The target is a bacterial ferrous iron transporter FeoA-like domain-containing protein.

Target sequence: MKEHRSIRQMAVGEKACIARISAEGELGRRIRDMGLVPGAEVEIVGRAPLNDPVALRLKGFTLSLRNNEADYLFVAKRNGDQA

Starting nanobody, numbered sequentially along the chain: QVQLQESGGGLVQAGGSLRLSCAASGSISSIYDMGWYRQAPGKEREFVAGINSGGSTNYADSVKGRFTISRDNAKNTVYLQMNSLKPEDTAVYYCAVLQLPPPRGGSYSGLVTEYWGQGTQVTVSS

In silico complex, binder last:
Amino acid sequence: MKEHRSIRQMAVGEKACIARISAEGELGRRIRDMGLVPGAEVEIVGRAPLNDPVALRLKGFTLSLRNNEADYLFVAKRNGDQA
Amino acid sequence: QVQLQESGGGLVQAGGSLRLSCAASGSISSIYDMGWYRQAPGKEREFVAGINSGGSTNYADSVKGRFTISRDNAKNTVYLQMNSLKPEDTAVYYCAVLQLPPPRGGSYSGLVTEYWGQGTQVTVSS
């Protein structure tokens, strides 16, 4: 199994690509409907006090996610890393 | 709507200091994160420093130990104290504010509104 970093491990200001989404069913569908899919570039732009929620910038828009959504998102480095 | 006004930029010699200010006005309830980004010509805009509503700070590695972010909630103003400036710090510096969706039934997920200032030029000569 490849080790990908959790969204929760990213520093504010860090950029990465989504490599894997481990959520299934309705939660997985909602995550994908928000544009959070493998290959999407994300940037961490803020974290609330107590580190929940986290704000992610995608191409053209920015989302906040709670930890119970962010826990299903895993990233790899941009440029040359494989998802 | 939130309006942002940056000030404090200018020309400074390497090793010098500047203090940037960004005052927020308008519909400023629910402002969550305030911060600074910078963009040099021909480069991507990059994160510099941020401070959340609880006072926790974050810094880009390139500025840690040299820059300090702070906020004055009574004035809705964020500051960036920039010490030990280097020519590579030359850029337009933008204030940014994140307005998160209100929490609803324990959910904070949703679209974030980003507000940006017009930018202030910082030029560090060698």

All structures and binding outcomes described here are computational predictions, and none has been measured.

## Variant 1

Changing binder Ser107 to Pro is predicted to weaken binding greatly. This CDR3 serine only grazes target Arg66, yet the variant cannot be placed reliably on the target. So slight a contact does not explain the loss, which may reflect the constraint proline puts on the loop backbone. The starting design remains the current lead.

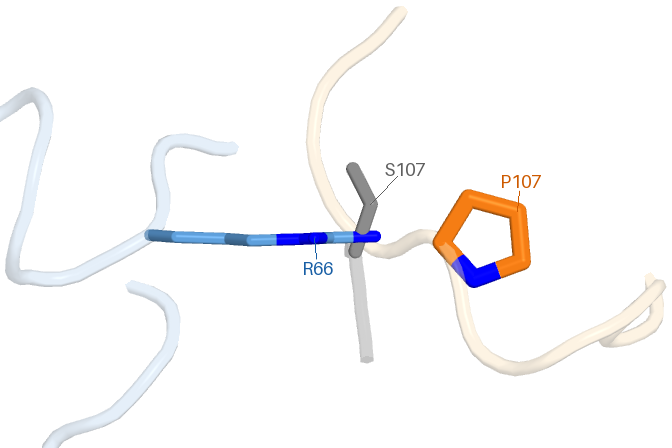
Ser107 to Pro beside target Arg66, with the old side chain in gray, the new one in orange and the target in blue. The close-ups each come from a single predicted structure, whose polar contacts are dashed; the text counts only contacts that most of the models share.

## Variant 2

With binder Tyr108 to Gly and Val112 to Asn, the modelled interface deteriorates sharply. In the current lead's CDR3, Tyr108 lies against target Arg66, while Val112 covers target Thr62, Leu63 and Ser64, and both form backbone hydrogen bonds. No dependable complex emerges, possibly because removing a ring and making a nonpolar position polar leaves those bonds poorly supported.

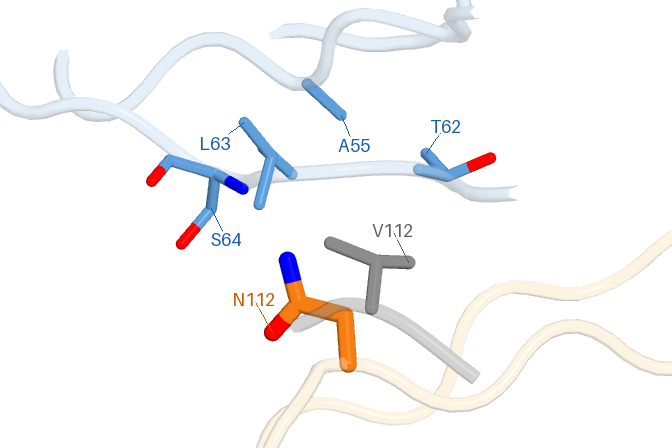
Val112 to Asn, superimposed on the earlier pose, near target Thr62, Leu63 and Ser64.

## Variant 3

The predicted effect of binder Ser109 to Gly with Glu114 to Phe is strongly negative. In CDR3, Ser109 hydrogen-bonds to target Glu69, and Glu114 forms a salt bridge with target Arg57 and a hydrogen bond with target Thr62. Neither new side chain can make these interactions, and the binding mode becomes uncertain, although either substitution could be responsible.

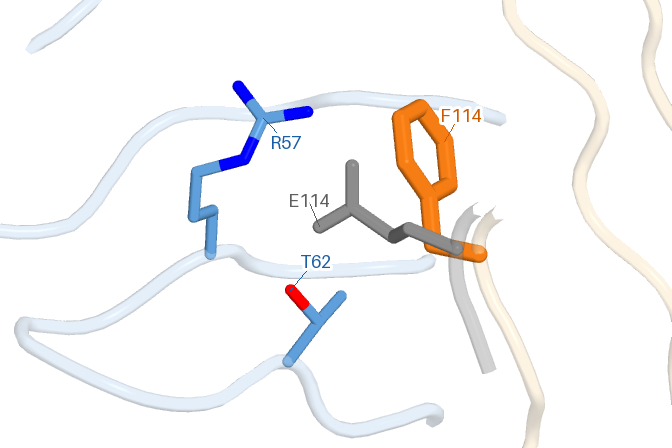
Glu114 to Phe, superimposed on the earlier pose, near target Arg57 and Thr62.

## Variant 4

Binder Asp33 to Gln in CDR1 and Asn52 to Leu in CDR2 leave predicted binding about the same. Gln33 gains a hydrogen bond to the backbone of target Val45. Leu52 gives up one to the backbone of target Arg47 and rests on target Ala48 and Pro49, while binder Tyr108 loses its packing against target Arg66. Gains and losses may cancel, and neither substitution is kept.

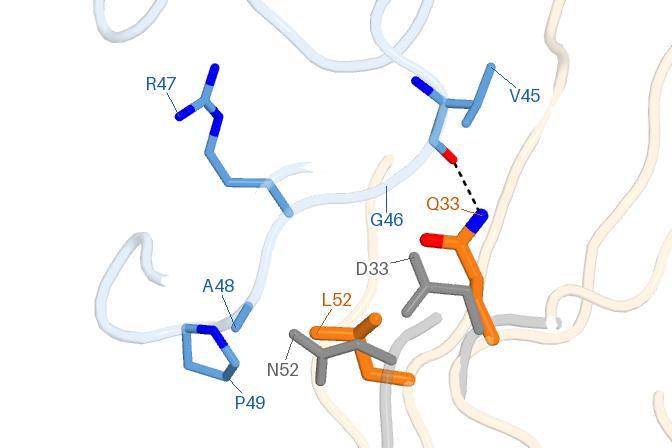
Asn52 to Leu and Asp33 to Gln along the target stretch from Val45 to Pro49.

## Variant 5

Binder Ser53 to Asn with Leu98 to Arg is expected to hurt considerably. Ser53 in CDR2 only brushes target Pro49, whereas Leu98 in CDR3 makes a hydrophobic contact with target Val45. The variant has no reliable placement. A positive charge at this nonpolar site, near target Arg57, is a plausible cause, though it is not tested alone.

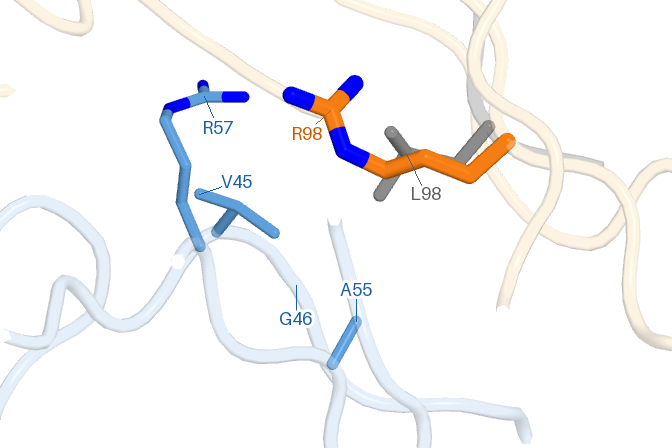
Leu98 to Arg near target Val45, Ala55 and Arg57.

## Variant 6

Binder Ser107 to Asp is predicted to weaken binding. An aspartate might seem a good partner for target Arg66, which the serine lightly touches, but no trustworthy complex emerges to support such a salt bridge. The contacts leave this result unexplained.

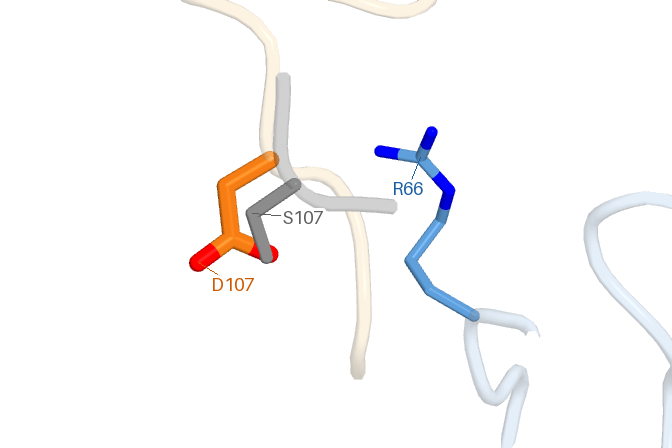
Ser107 to Asp beside target Arg66.

## Variant 7

Combining binder Ser109 to Phe with Glu114 to Trp has a large negative predicted effect. Bulky aromatics replace the side chains that bond to target Glu69, Arg57 and Thr62, and the nanobody's position becomes poorly defined. As in variant 3, loss of the acidic partner for target Arg57 may contribute, and so may crowding.

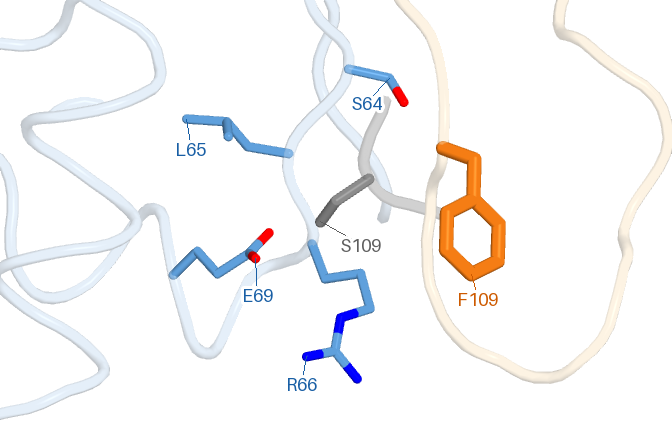
Ser109 to Phe, superimposed on the earlier pose, near target Leu65, Arg66 and Glu69.

## Variant 8

With binder Asp33 to Glu and Ser53 to Lys, predicted binding is essentially unchanged. The longer Glu33 reaches target Gly46, Lys53 finds no lasting partner, and binder Tyr108 again loses its packing against target Arg66. The new side chains form no salt bridge with the target, and the starting design stays the current lead.

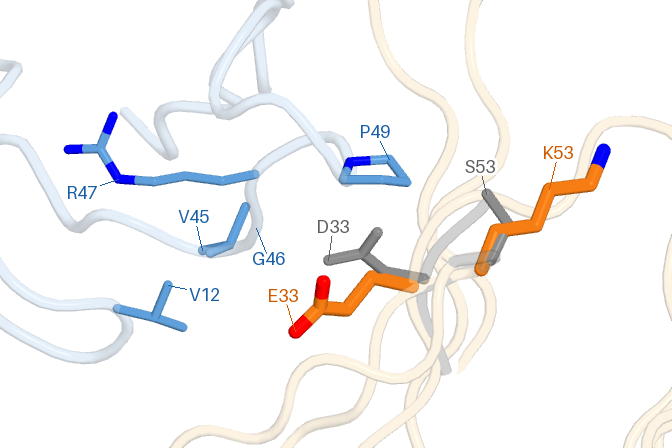
Asp33 to Glu and Ser53 to Lys near target Val45, Gly46, Arg47 and Pro49.

## Variant 9

With binder Asp33 to Ala and Ser109 to Pro, the modelled interface improves. Pro109 trades the serine's hydrogen bond to target Glu69 for packing against target Leu63, Leu65 and Glu69. Ala33 makes no persistent contact, but neighbouring binder Tyr32 now bonds to the backbone of target Gly46 and meets target Ala55, and binder Tyr108 gains packing against target Ser64.

The proline ring plausibly suits the leucine patch and may steady the loop, although its contribution cannot be separated from that of Ala33. Both substitutions enter the current lead.

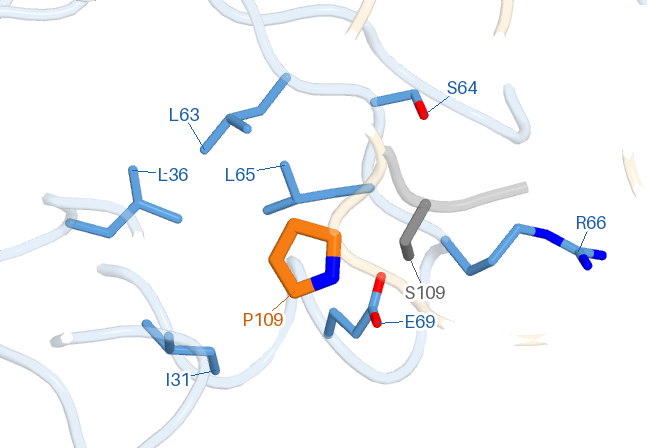
Ser109 to Pro among target Leu63, Leu65 and Glu69.

## Variant 10

Binder Gly110 to Asn is expected to hurt severely. This CDR3 glycine pairs its backbone with that of target Ser64, whereas Asn110 holds no stable contact and the nanobody adopts a different pose. The close backbone approach probably depends on glycine's small size or conformational freedom. The substitution is discarded.

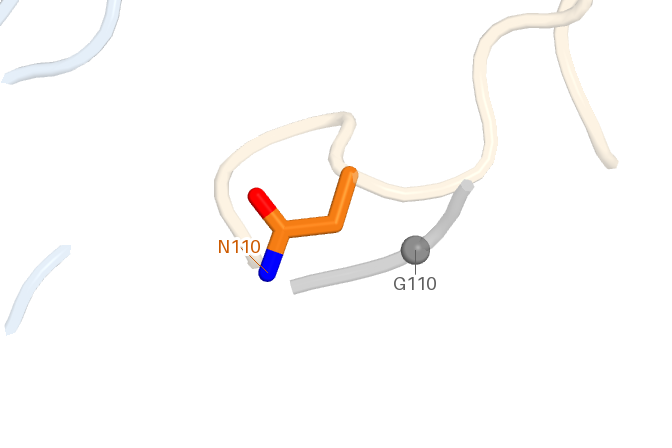
Gly110 to Asn, with the old binder superimposed on the new pose and no target residue near enough to draw.

## Variant 11

Binder Ala33 to Ile with Asn58 to Tyr is predicted to strengthen binding. Ile33 lies against target Gly46 and Arg47, where alanine had no regular contact, and Tyr58 in CDR2 keeps the asparagine's contact with target Val12. Binder Tyr32 loses interactions with target Gly46 and Arg47. The larger nonpolar surface of one or both new residues may outweigh that loss, and this variant becomes the current lead.

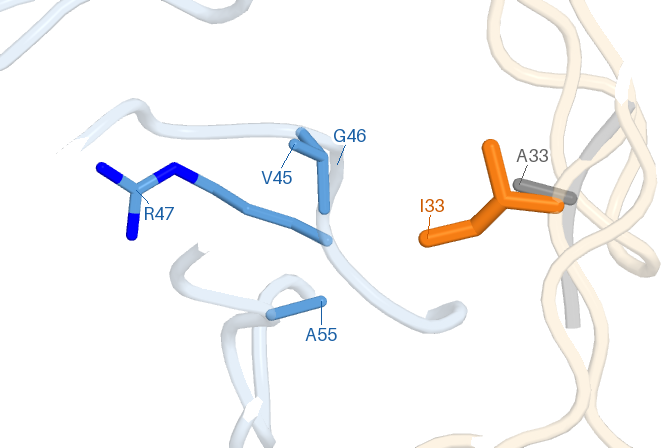
Ala33 to Ile near target Val45, Gly46 and Arg47.

## Variant 12

On changing binder Ile33 to Pro, the modelled interface deteriorates greatly. The isoleucine that covered target Gly46 and Arg47 is gone, and no convincing bound arrangement is found. Since even alanine is tolerated here, the likelier cause is proline's restricted backbone and missing amide hydrogen, which could distort CDR1.

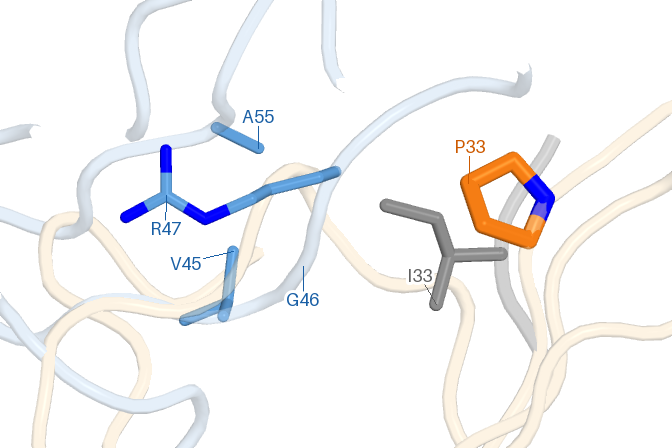
Ile33 to Pro, superimposed on the earlier pose, near target Val45, Gly46 and Arg47.

## Variant 13

Pairing binder Ile33 to Pro with Tyr108 to Ser gives a strongly negative predicted effect. Pro33 retains only target Gly46. Ser108 hydrogen-bonds to target Glu69, but lacks the tyrosine's backbone bond to target Arg30 and its packing across target Pro53, Ser64, Leu65 and Arg66.

Binder Tyr37 gains a hydrogen bond to target Arg57, while interactions with target Lys15, Pro49 and Arg78 are lost. Because Pro33 is already damaging alone, the cost of removing the tyrosine is unclear.

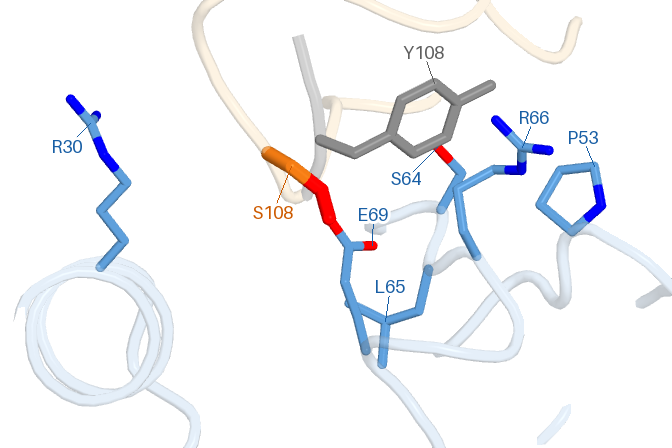
Tyr108 to Ser among target Arg30, Pro53, Ser64, Leu65, Arg66 and Glu69.

## Variant 14

Binder Leu98 to Phe is expected to help. The ring keeps the contact with target Val45, which binder Ile33 now also engages, although binder Glu114 loses its packing against target Thr62. The larger hydrophobic side chain appears to complete a cluster around this valine. Phe98, the only substitution here, is carried into the current lead.

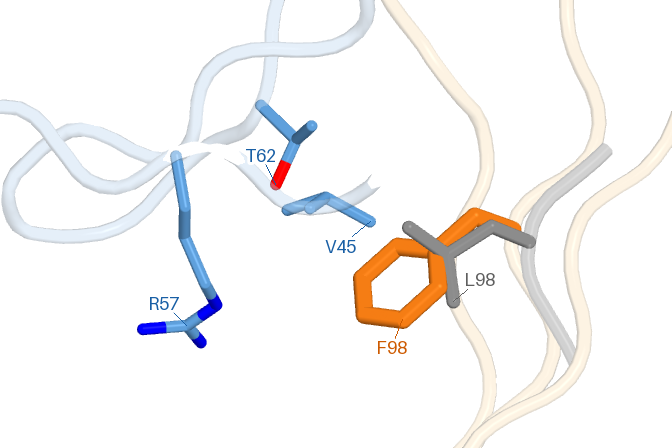
Leu98 to Phe near target Val45, Arg57 and Thr62.

## Variant 15

Binder Tyr58 to Met with Phe98 to Pro is predicted to weaken binding substantially. The new residues still touch target Val12 and Val45, respectively. However, binder Ile33 loses target Val45, binder Leu100 loses target Ser64, and binder Asn52 no longer bonds to the backbone of target Arg47. These scattered losses would fit a distortion by proline at the base of CDR3, though Met58 may contribute.

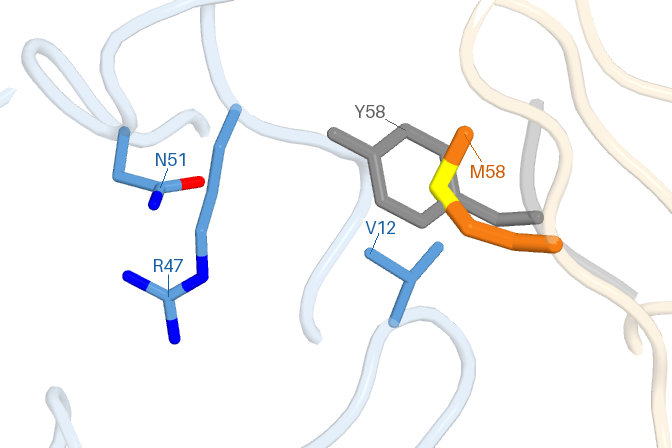
Tyr58 to Met near target Val12, Arg47 and Asn51.

## Variant 16

With binder Leu100 to Val and Val112 to Phe, the modelled interface deteriorates markedly. Both original CDR3 residues contact target Ser64, and Val112 also pairs its backbone with target Thr62. The variant cannot be positioned with confidence. Phenylalanine may be too large for this closely paired segment, or the shorter Val100 may withdraw support.

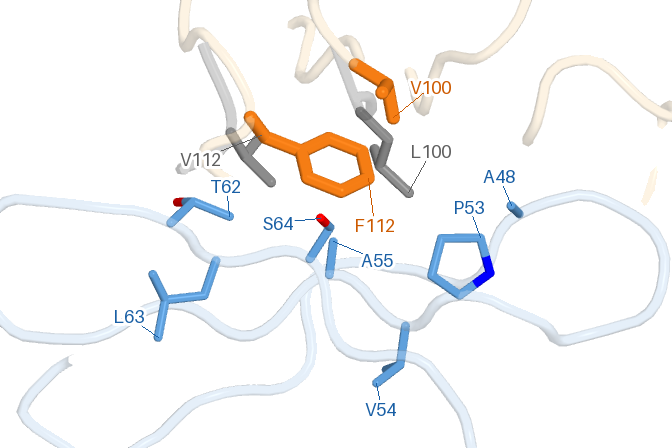
Val112 to Phe and Leu100 to Val near target Pro53, Ala55, Thr62, Leu63 and Ser64.

## Variant 17

The predicted effect of binder Ile33 to Met with Ser53 to Thr is negative. Met33 keeps target Gly46 and Arg47 but loses target Val45, while Thr53, like serine, only skims target Pro49. This suggests that branched isoleucine fits better than flexible methionine, though the pair does not isolate that effect. Neither substitution is kept.

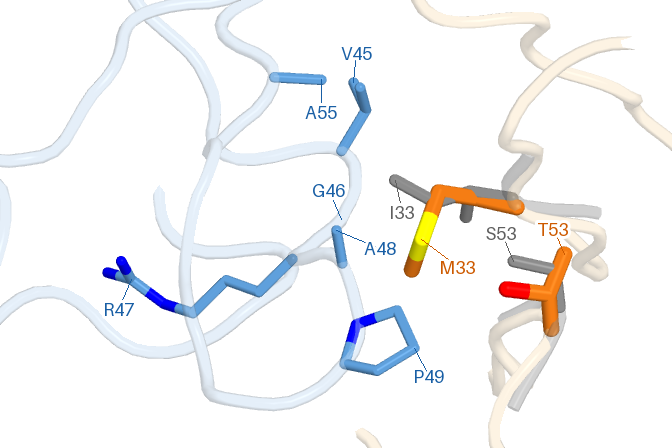
Ile33 to Met and Ser53 to Thr near target Val45, Gly46, Arg47 and Pro49.

## Final design and target preferences

The best design is variant 14, whose modelled interface is confidently predicted and far better than the starting one. It carries Asp33 to Ile, Asn58 to Tyr, Leu98 to Phe and Ser109 to Pro.

Final sequence: QVQLQESGGGLVQAGGSLRLSCAASGSISSIYIMGWYRQAPGKEREFVAGINSGGSTYYADSVKGRFTISRDNAKNTVYLQMNSLKPEDTAVYYCAVFQLPPPRGGSYPGLVTEYWGQGTQVTVSS

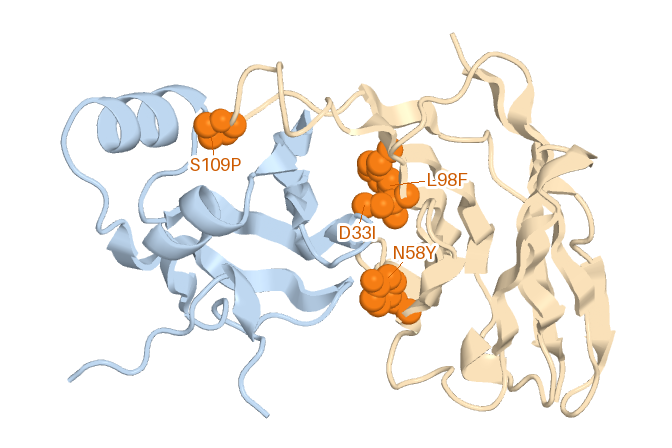
The final complex, with the target in pale blue, the binder in pale orange and side chains that differ from the start as orange spheres.

The predictions favor a binder whose CDR3 pairs backbone to backbone with the target strand from Thr62 to Ser64, using glycine at binder position 110 and a compact valine at 112. Alongside, binder Tyr108 spreads its ring across target Pro53 and Ser64 through Arg66, and binder Pro109 supplies nonpolar packing at target Leu65.

They also favor hydrophobic cover for target Val45, from an aromatic residue at binder position 98 and a branched one at 33, with binder Phe47 and Tyr58 covering target Val12. Of the retained substitutions, only Phe98 has a predicted benefit shown in isolation. Acidic binder residues complement the target's positive charges, with Glu114 meeting target Arg57 and framework Glu44 meeting target Lys15 and Arg78.

In the binder, the predictions argue against proline at 33 or 107, aspartate at 107 and asparagine at 110. Less directly, paired substitutions discourage arginine or proline at 98, small residues at 108, polar or bulky residues at 112, and aromatics in place of Glu114.